# Designing a minibinder against a GIY-YIG domain protein

The target was a GIY-YIG domain-containing protein from the Patescibacteria group, possibly represented here by just one domain. Its binding site combined a β-strand with the helices and loops around it. The binder was a 71-residue miniprotein. Every structure and verdict below reflects a computational prediction, not a laboratory result.

Target sequence: MFYIYILKSKKDNNLYIGSTNNLKRRFFEHNEGGVYSTKDRRPLVLIYYEAYKSESDARHREHNLKLRSKALAQLRKRIVDSLNFNPPSRKS

Starting binder: MRRLSDLSDAELRRLVRRYWRPEVRMVRESAGRSAEWGYVAEGLNYVFRYDAETGEITAEVKPASELLEAQ

Modelled complex:
Amino acid sequence: MFYIYILKSKKDNNLYIGSTNNLKRRFFEHNEGGVYSTKDRRPLVLIYYEAYKSESDARHREHNLKLRSKALAQLRKRIVDSLNFNPPSRKS
Amino acid sequence: MRRLSDLSDAELRRLVRRYWRPEVRMVRESAGRSAEWGYVAEGLNYVFRYDAETGEITAEVKPASELLEAQ
């Protein structure tokens, strides 16, 4: 099983998008400081994931989210609307 | 406080139908395949599954610990 996942930084309130074949281990690596891009943004919370049986499907989804700001904005809106989840601030 | 964790199964199913179009677009590459996705908030994991054979979306609420904690 291959995952794409979205973390939210409790420090800066911004998102991180990644992919992994082991979601539990990767999440702990982020919060233990073992991931260079997020070590200074801890703590991170998992807010969303998608599970794929195919690695290529997961890679295509991750690519689209990272390179197309419209796709990420639409996903962020769905996450907020689905969970009644308010970002801490709109001013940033 | 009105969150997904406060909803009955029937209310949750209505919310799934409300968001159905975005979820279909989100898993477009798996349109002939089953798919799974989830939202995580406040210790809960709201799991959604699409069954490509029946065209149905099902929803389940689990502890987030089942997803995130090592066995």
């Amino acid at each position: 099983m291959f995952y794409i996942y979205i973390l939210k930084s409790k420090k800066d309130n911004n998102l991180y998008i990644g992919s992994t074949n082991n979601l539990k281990r990767r999440f702990f690596e982020h919060n233990e400081g073992g991931v260079y891009s997020t070590k200074d943004r801890r703590p991170l919370v998992l807010i969303y994931y998608e599970a794929y049986k195919s690695e290529s499907d997961a890679r295509h989804r991750e690519h689209n989210l990272k390179l197309r700001s419209k796709a990420l904005a639409q996903l962020r809106k769905r996450i907020v609307d689905s969970l009644n989840f308010n970002p801490p601030s709109r001013k940033s | 406080m009105r969150r997904l964790s406060d909803l009955s199964d029937a209310e949750l199913r209505r919310l799934v139908r409300r968001y159905w179009r975005p979820e279909v677009r989100m898993v477009r590459e798996s349109a002939g395949r089953s798919a799974e996705w989830g939202y995580v908030a406040e210790g809960l994991n709201y799991v959604f599954r699409y069954d490509a054979e029946t065209g149905e979306i099902t929803a389940e609420v689990k502890p987030a610990s089942e997803l995130l904690e090592a066995q």

The target's strand ran from Leu46 to Tyr52. In the starting model, the binder's first strand paired with it through backbone hydrogen bonds, from binder Glu36, Gly38 and Val40 to target Ala51, Tyr49 and Ile47, respectively. The binder's first helix lay near target Arg61, Arg78 and Ser82, and its second helix met target Leu23, Phe27 and Leu46. Each mutant was built from, and compared with, the best design so far, called the incumbent.

## The rim of the interface

Q71M replaced the binder's C-terminal glutamine, which only grazed target Lys24. With it installed, the binder was predicted to be about equivalent to the incumbent. Methionine brushed the same lysine just as lightly, while binder Tyr19 and Val40 lost their packing against target Asp81 and Tyr49, respectively. A chain end this loosely engaged probably had little to contribute.

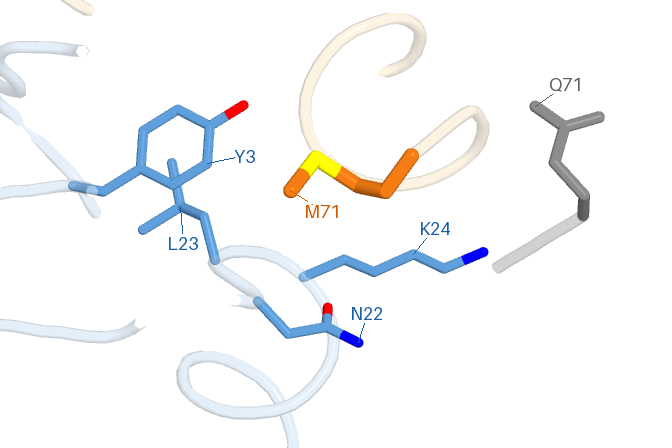
Q71M near target Leu23 and Lys24, with the old side chain in gray, the new one in orange and target residues in blue. Only one of the repeated predictions is pictured each time, with dashes for its possible hydrogen bonds; some don't hold up in repeat predictions, and the text doesn't count them.

E29K reversed a charge in the binder's first helix, where Glu29 had no consistent partner on the target. Given this mutation, the binder was expected to bind much as before. The lysine found no partner either, although the pose shifted and binder Pro22 left target Arg78. The charge presumably lay too far from the target to matter.

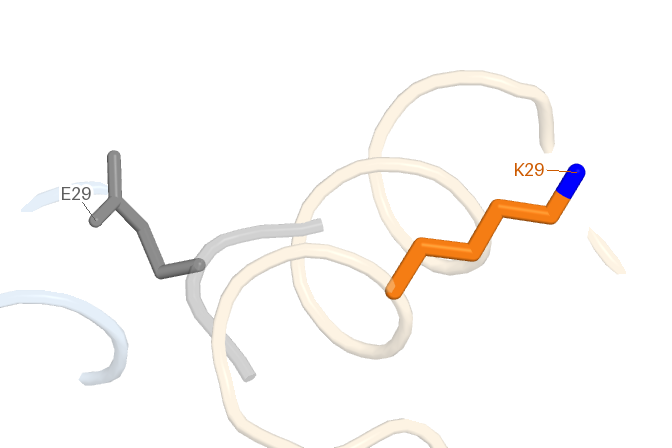
E29K, with no target residue close enough to be drawn.

## The strand pairing and the loop before it

S34I changed a binder loop serine that made no lasting contact with the target. The mutant outperformed the incumbent in predicted binding and took its place. Ile34 packed against target Glu50 and Tyr52. Next door, binder Ala35 gained a backbone hydrogen bond to target Ala51 and contact with Met1, and binder Arg33 settled against target Asp57, though a few contacts along the strands were lost. Isoleucine offered a nonpolar surface to the tyrosine ring, and its β-branched shape, which favors an extended backbone, may have helped lengthen the pairing.

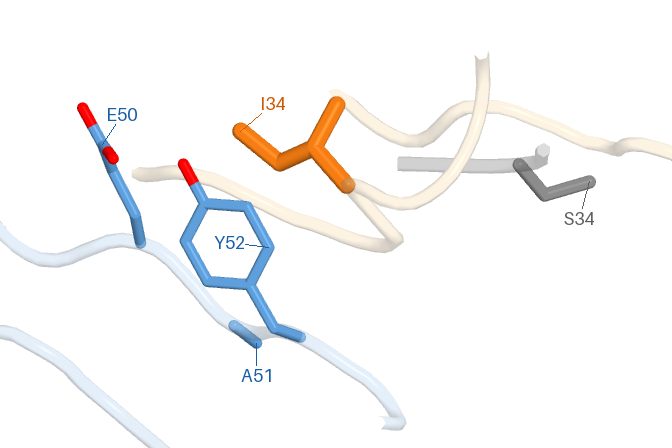
S34I beside target Glu50, Ala51 and Tyr52.

E36L removed a binder glutamate that, in the new incumbent, both packed against and hydrogen-bonded to target Tyr49, while its backbone paired with Ala51. Predicted affinity fell sharply. No reliable bound arrangement emerged, so the leucine's contacts could not be read. Leucine cannot accept a side-chain hydrogen bond, which suggests that the polar link to Tyr49 mattered.

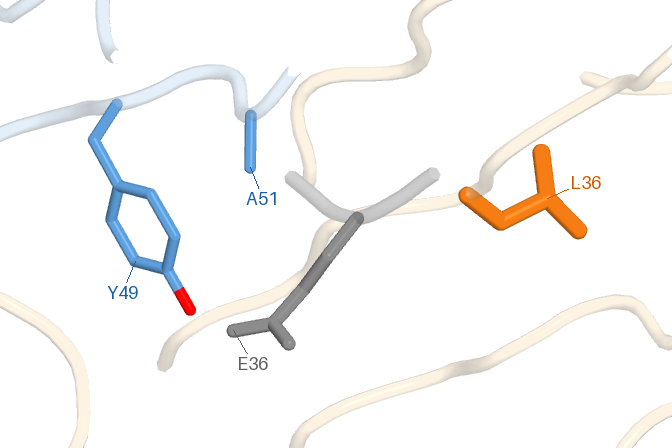
E36L laid onto the earlier pose, with target Tyr49 and Ala51.

G38I added a side chain in the middle of the binder's first strand, where Gly38 paired through its backbone with target Tyr49. Judged against the incumbent, it greatly diminished predicted binding. Here too, the mutant could not be placed on the target with confidence. Glycine probably allowed a close approach that left no room for a branched side chain.

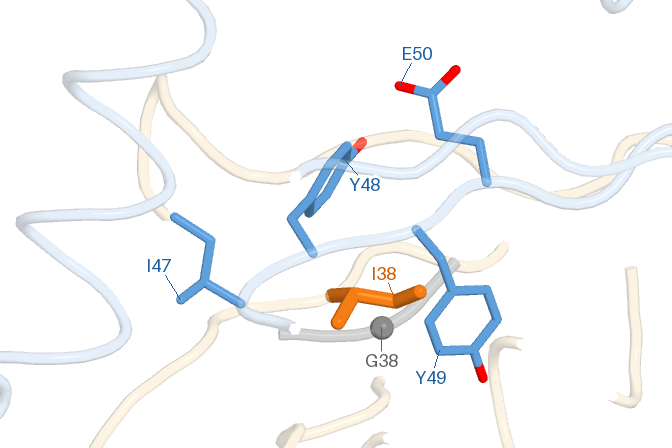
G38I laid onto the earlier pose, with target Ile47, Tyr48, Tyr49 and Glu50.

I34F put an aromatic ring in place of the binder isoleucine that rested on target Glu50 and Tyr52. The model indicated a weaker interface. Phenylalanine reached the same residues, and binder Glu23 gained contact with target Arg78, but binder Ala35 lost both its bond to target Ala51 and its packing on Met1. The larger, flatter side chain seemed to disturb the end of the pairing.

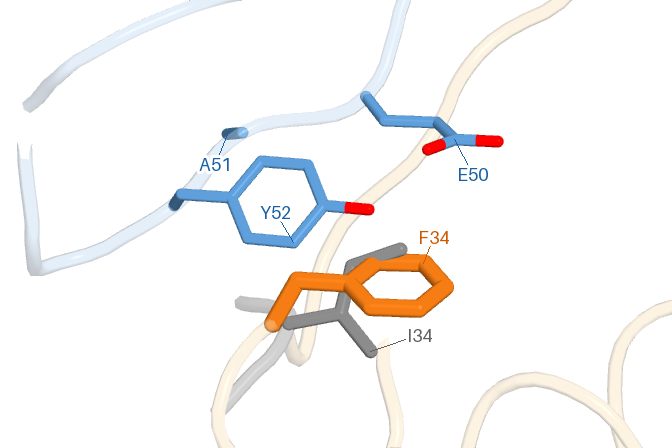
I34F beside target Glu50, Ala51 and Tyr52.

## The second helix and the chain ends

L67I altered the binder's second helix, where Leu67 nestled among target Leu23, Leu46 and Tyr49. With isoleucine installed, the binder was predicted to be comparable to the incumbent. Ile67 kept Leu23 and Tyr49 but gave up Leu46, while binder Asn45 regained packing on target Tyr49. This hydrophobic patch apparently accepted either isomer.

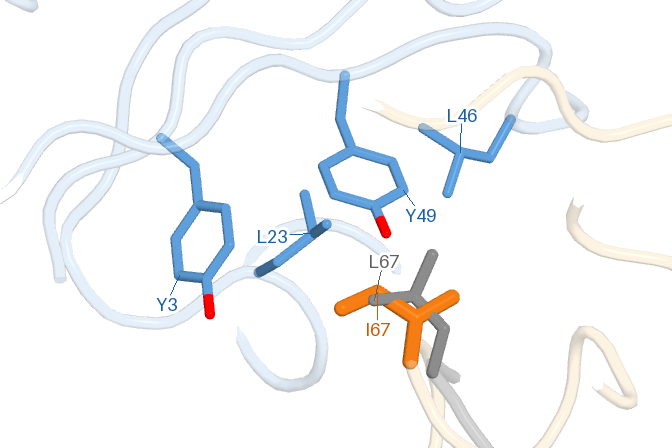
L67I among target Leu23, Leu46 and Tyr49.

Q71Y returned to the binder's terminal glutamine and its glancing contact with target Lys24. If given tyrosine here, the binder was expected to bind no differently. The ring did pack against the lysine, but a contact at an exposed, probably mobile terminus seemed worth little, consistent with the methionine result.

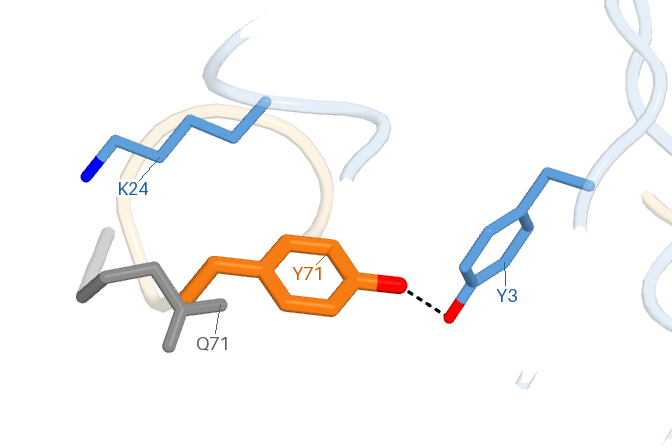
Q71Y near target Tyr3 and Lys24.

A70L enlarged the neighboring binder alanine, which had no regular contact with the target. The mutant roughly matched the incumbent in predicted binding. Leucine only skimmed target Lys24, and probably buried too little surface to help.

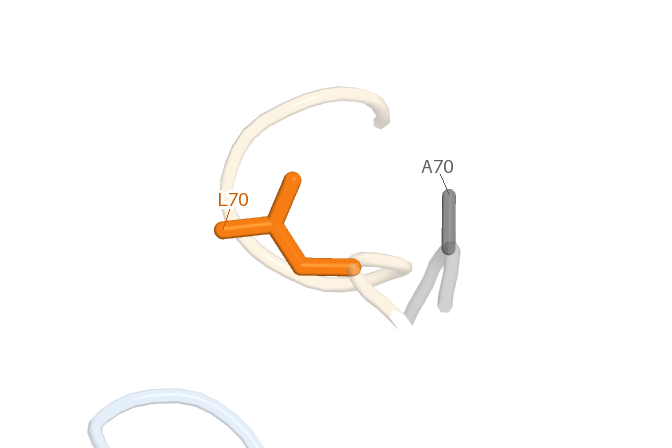
A70L, with no target residue close enough to be drawn.

R2I changed the binder's other end, where Arg2 lightly touched target Asn86. Predicted affinity stayed about level. Isoleucine made no persistent contact, so the arginine's faint one was apparently dispensable. None of these mutations in the second helix or the termini was carried forward.

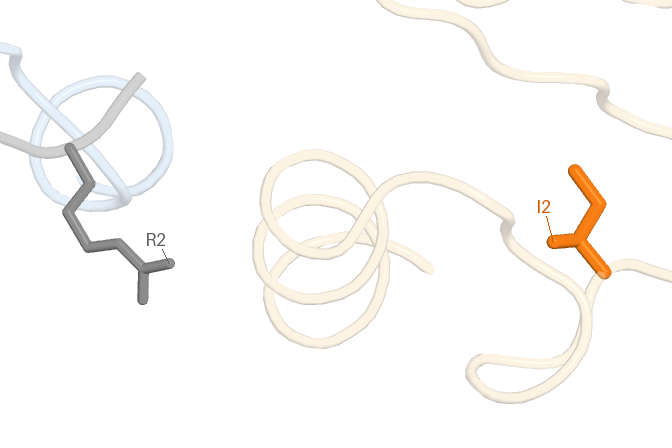
R2I, with no target residue near enough to appear.

## The first strand and its surroundings

W37R replaced the binder tryptophan that lay against target Glu50. Relative to the incumbent, it reduced predicted binding. Arg37 formed a salt bridge with Glu50 and both packed against and hydrogen-bonded to target Tyr48, but binder Arg33 lost its salt bridge to target Asp57. One ion pair was thus traded for another, and the broad indole surface was gone. Polar groups pay a price for leaving water, which may explain why attractive new contacts did not make up the difference.

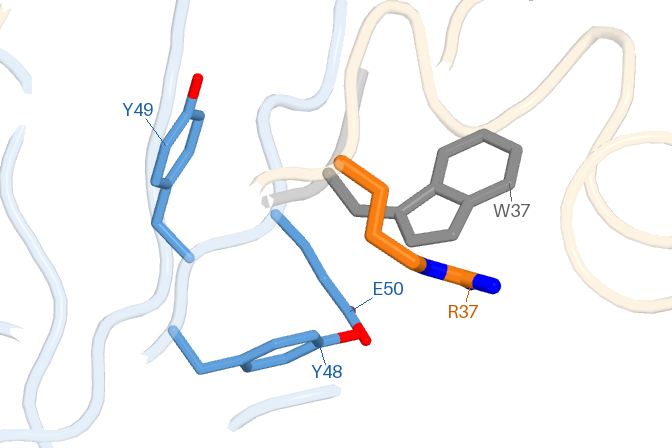
W37R beside target Tyr48, Tyr49 and Glu50.

A35L enlarged the binder alanine that touched target Met1 and paired through its backbone with Ala51. The model left the strength of the interface essentially unchanged. Leucine kept both interactions and also reached target Tyr52 and Lys53. There was evidently room for it, but the added contacts may have been too exposed to count, and alanine stayed.

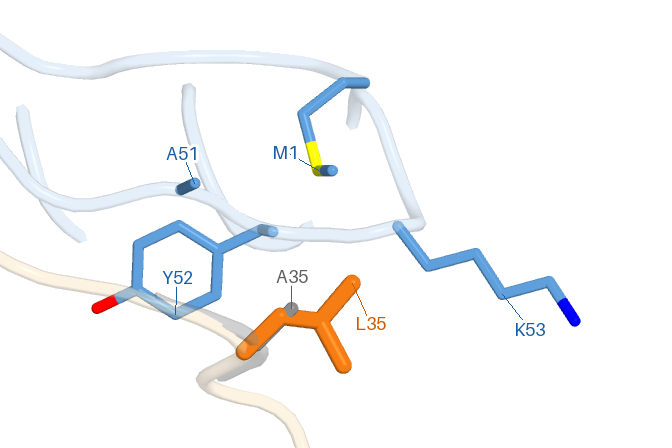
A35L among target Met1, Ala51, Tyr52 and Lys53.

V40Y changed the far end of the pairing, where binder Val40 packed against target Leu46 and Ile47 and formed a backbone bond with Ile47. With tyrosine installed, the binder was predicted to be far inferior. The backbone bond survived, but the side-chain packing vanished and the pose moved. Binder Ala41 came away from target Leu83, and binder Leu67 from target Leu23. The ring was probably too large for the space valine had filled, forcing a rearrangement felt well beyond this position.

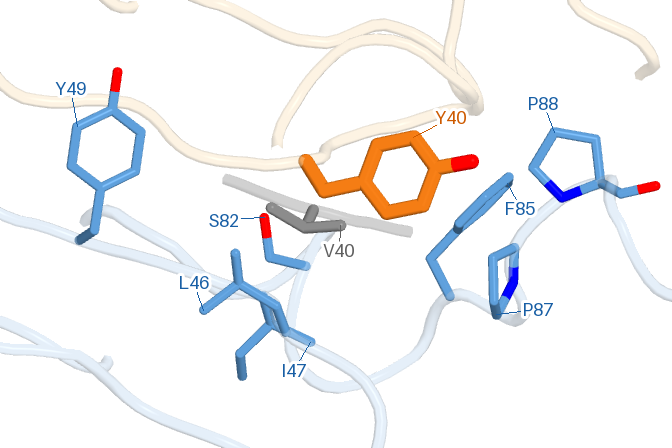
V40Y with nearby target residues, including Leu46, Ile47 and Tyr49.

M26Q placed a polar amide in the binder's first helix, where Met26 lightly touched target Tyr48, Glu50, Arg61 and Arg78. Given this mutation, the binder was expected to bind less well. Glutamine only brushed target Tyr52 and Arg61, although binder Arg33 gained a backbone bond to target Lys53. Such faint contacts did not clearly explain the decline; perhaps methionine was the better filler for a partly enclosed space.

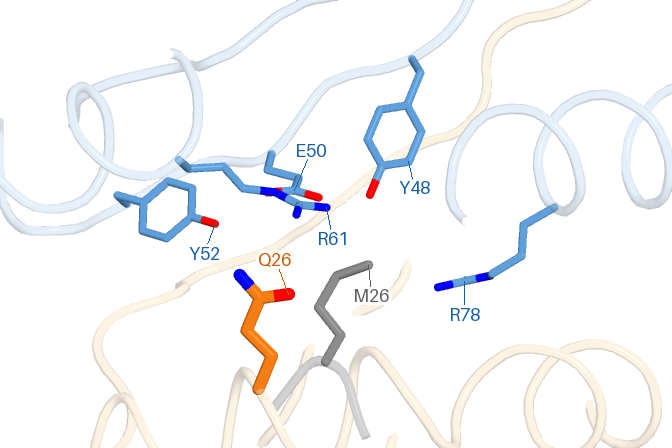
M26Q among target Tyr48, Glu50, Tyr52, Arg61 and Arg78.

I34M offered a flexible chain in place of the binder isoleucine on target Glu50 and Tyr52. The mutant underperformed the incumbent in predicted binding. Methionine touched the same residues, so the contacts alone gave no explanation. Since serine, phenylalanine and methionine all trailed isoleucine, the likeliest reading was that this position preferred a compact, β-branched hydrophobe.

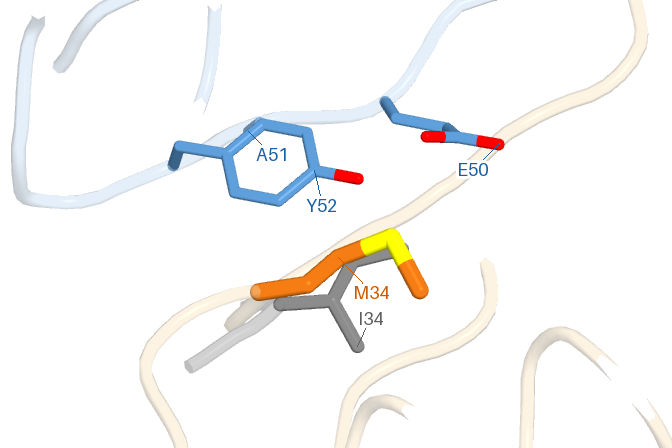
I34M beside target Glu50, Ala51 and Tyr52.

## The target's helical surfaces

Y39W enlarged a binder tyrosine that packed against target Tyr48, Arg78, Ile79 and Ser82 and hydrogen-bonded to Arg78. Predicted affinity went down. Tryptophan kept Tyr48 and Ser82 but lost Ile79 and both interactions with Arg78. The double ring was probably too bulky to seat well between the target's strand and helix.

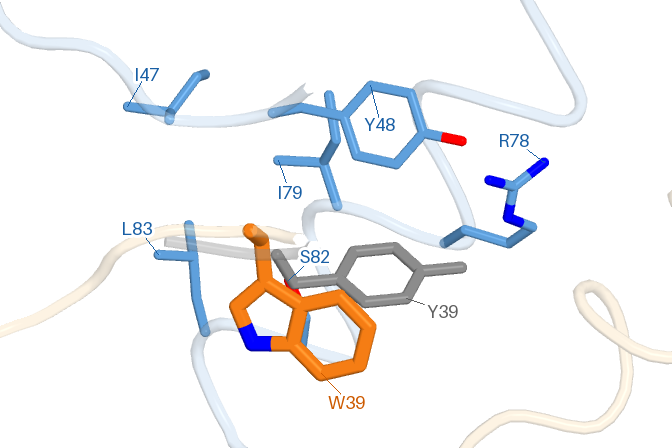
Y39W among target Tyr48, Arg78, Ile79 and Ser82.

Y39F removed only the hydroxyl of the same binder tyrosine, the group best suited to bonding with target Arg78. Judged against the incumbent, it improved predicted binding, and this mutant became the new incumbent. Phe39 packed on target Ile79 and Ser82, no longer engaging Tyr48 or Arg78. Elsewhere, binder Leu4 gained contact with target Leu83, and binder Leu7 with target Phe85 and Pro87, while binder Arg33 and Ile34 lost packing on target Asp57 and Glu50, respectively.

The smaller, wholly nonpolar ring may have let the binder's N-terminal region settle onto the target. Taken with the tryptophan result, this suggested that fit mattered more here than the hydrogen bond.

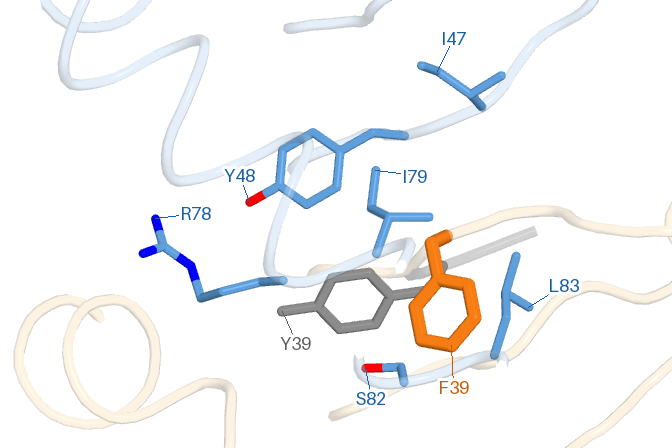
Y39F among target Tyr48, Arg78, Ile79 and Ser82.

R33K kept the positive charge of a binder loop arginine that formed a salt bridge with target Asp57 and a backbone bond with Lys53. The model indicated a much weaker interface. Lysine kept the backbone bond and packed against target Tyr52 and Asp57, but made no salt bridge. Binder Phe39 picked up target Tyr48, whereas binder Leu7 and Glu11 left target Pro87, and binder Trp20 left target Ile79. Arginine's longer reach and forked guanidinium group probably secured the aspartate in a way that charge alone could not.

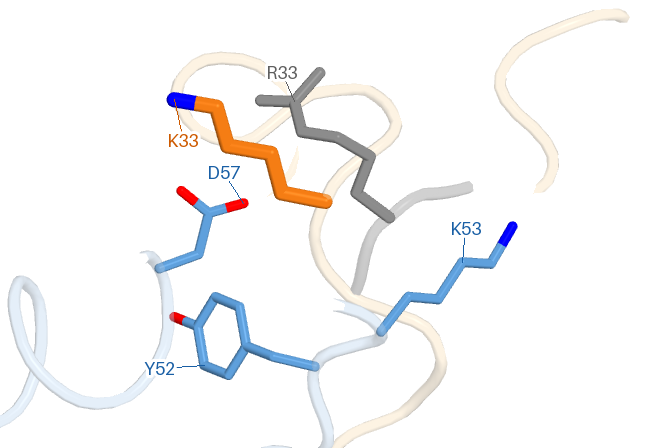
R33K beside target Tyr52, Lys53 and Asp57.

## The interface as a whole

The best design carried S34I+Y39F. It was predicted to bind far better than the starting binder, and its interface was modelled with confidence.

Final binder: MRRLSDLSDAELRRLVRRYWRPEVRMVRESAGRIAEWGFVAEGLNYVFRYDAETGEITAEVKPASELLEAQ

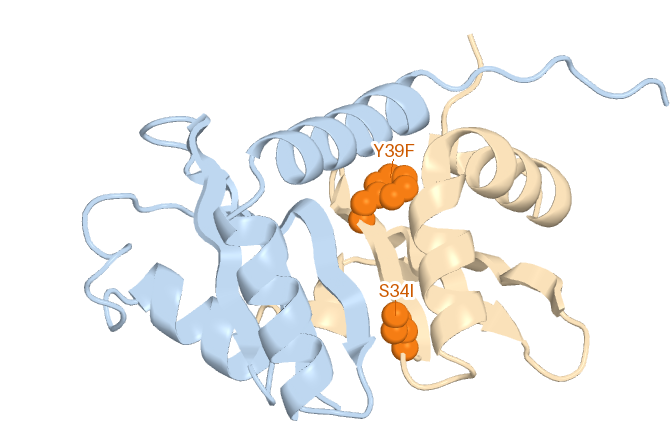
The whole final complex, with the target in pale blue, the binder in pale orange and the side chains that differ from the start as orange spheres.

The predictions favored a binder anchored by backbone pairing with target Ile47, Tyr49 and Ala51. Along the binder's strand, they favored Glu36 to hydrogen-bond with target Tyr49, Trp37 to cover target Tyr48 and Glu50, Gly38 to allow a close approach, Phe39 against target Ile79 and Ser82, and a compact Val40 on target Leu46 and Ile47. In the preceding loop, they favored a β-branched Ile34 on target Tyr52 and Arg33 paired with target Asp57.

Nonpolar side chains surrounded this core. Binder Met26 sat by target Arg61, and either leucine or isoleucine served at binder position 67. Binder Leu4, Leu7, Leu15, Tyr19 and Trp20 covered the target's surface from Leu75 to Pro87, though their individual contributions were not tested.

The predictions disfavored extra bulk at binder positions 38, 39 and 40, phenylalanine or methionine at 34, and polar replacements at 26 and 37. They also weighed heavily against giving up the side-chain bonds of binder Glu36 and Arg33, even when the replacement for arginine kept its charge. Added contacts at the rim brought no predicted gain, so the computed preference was for a well-fitted strand with its polar anchors intact.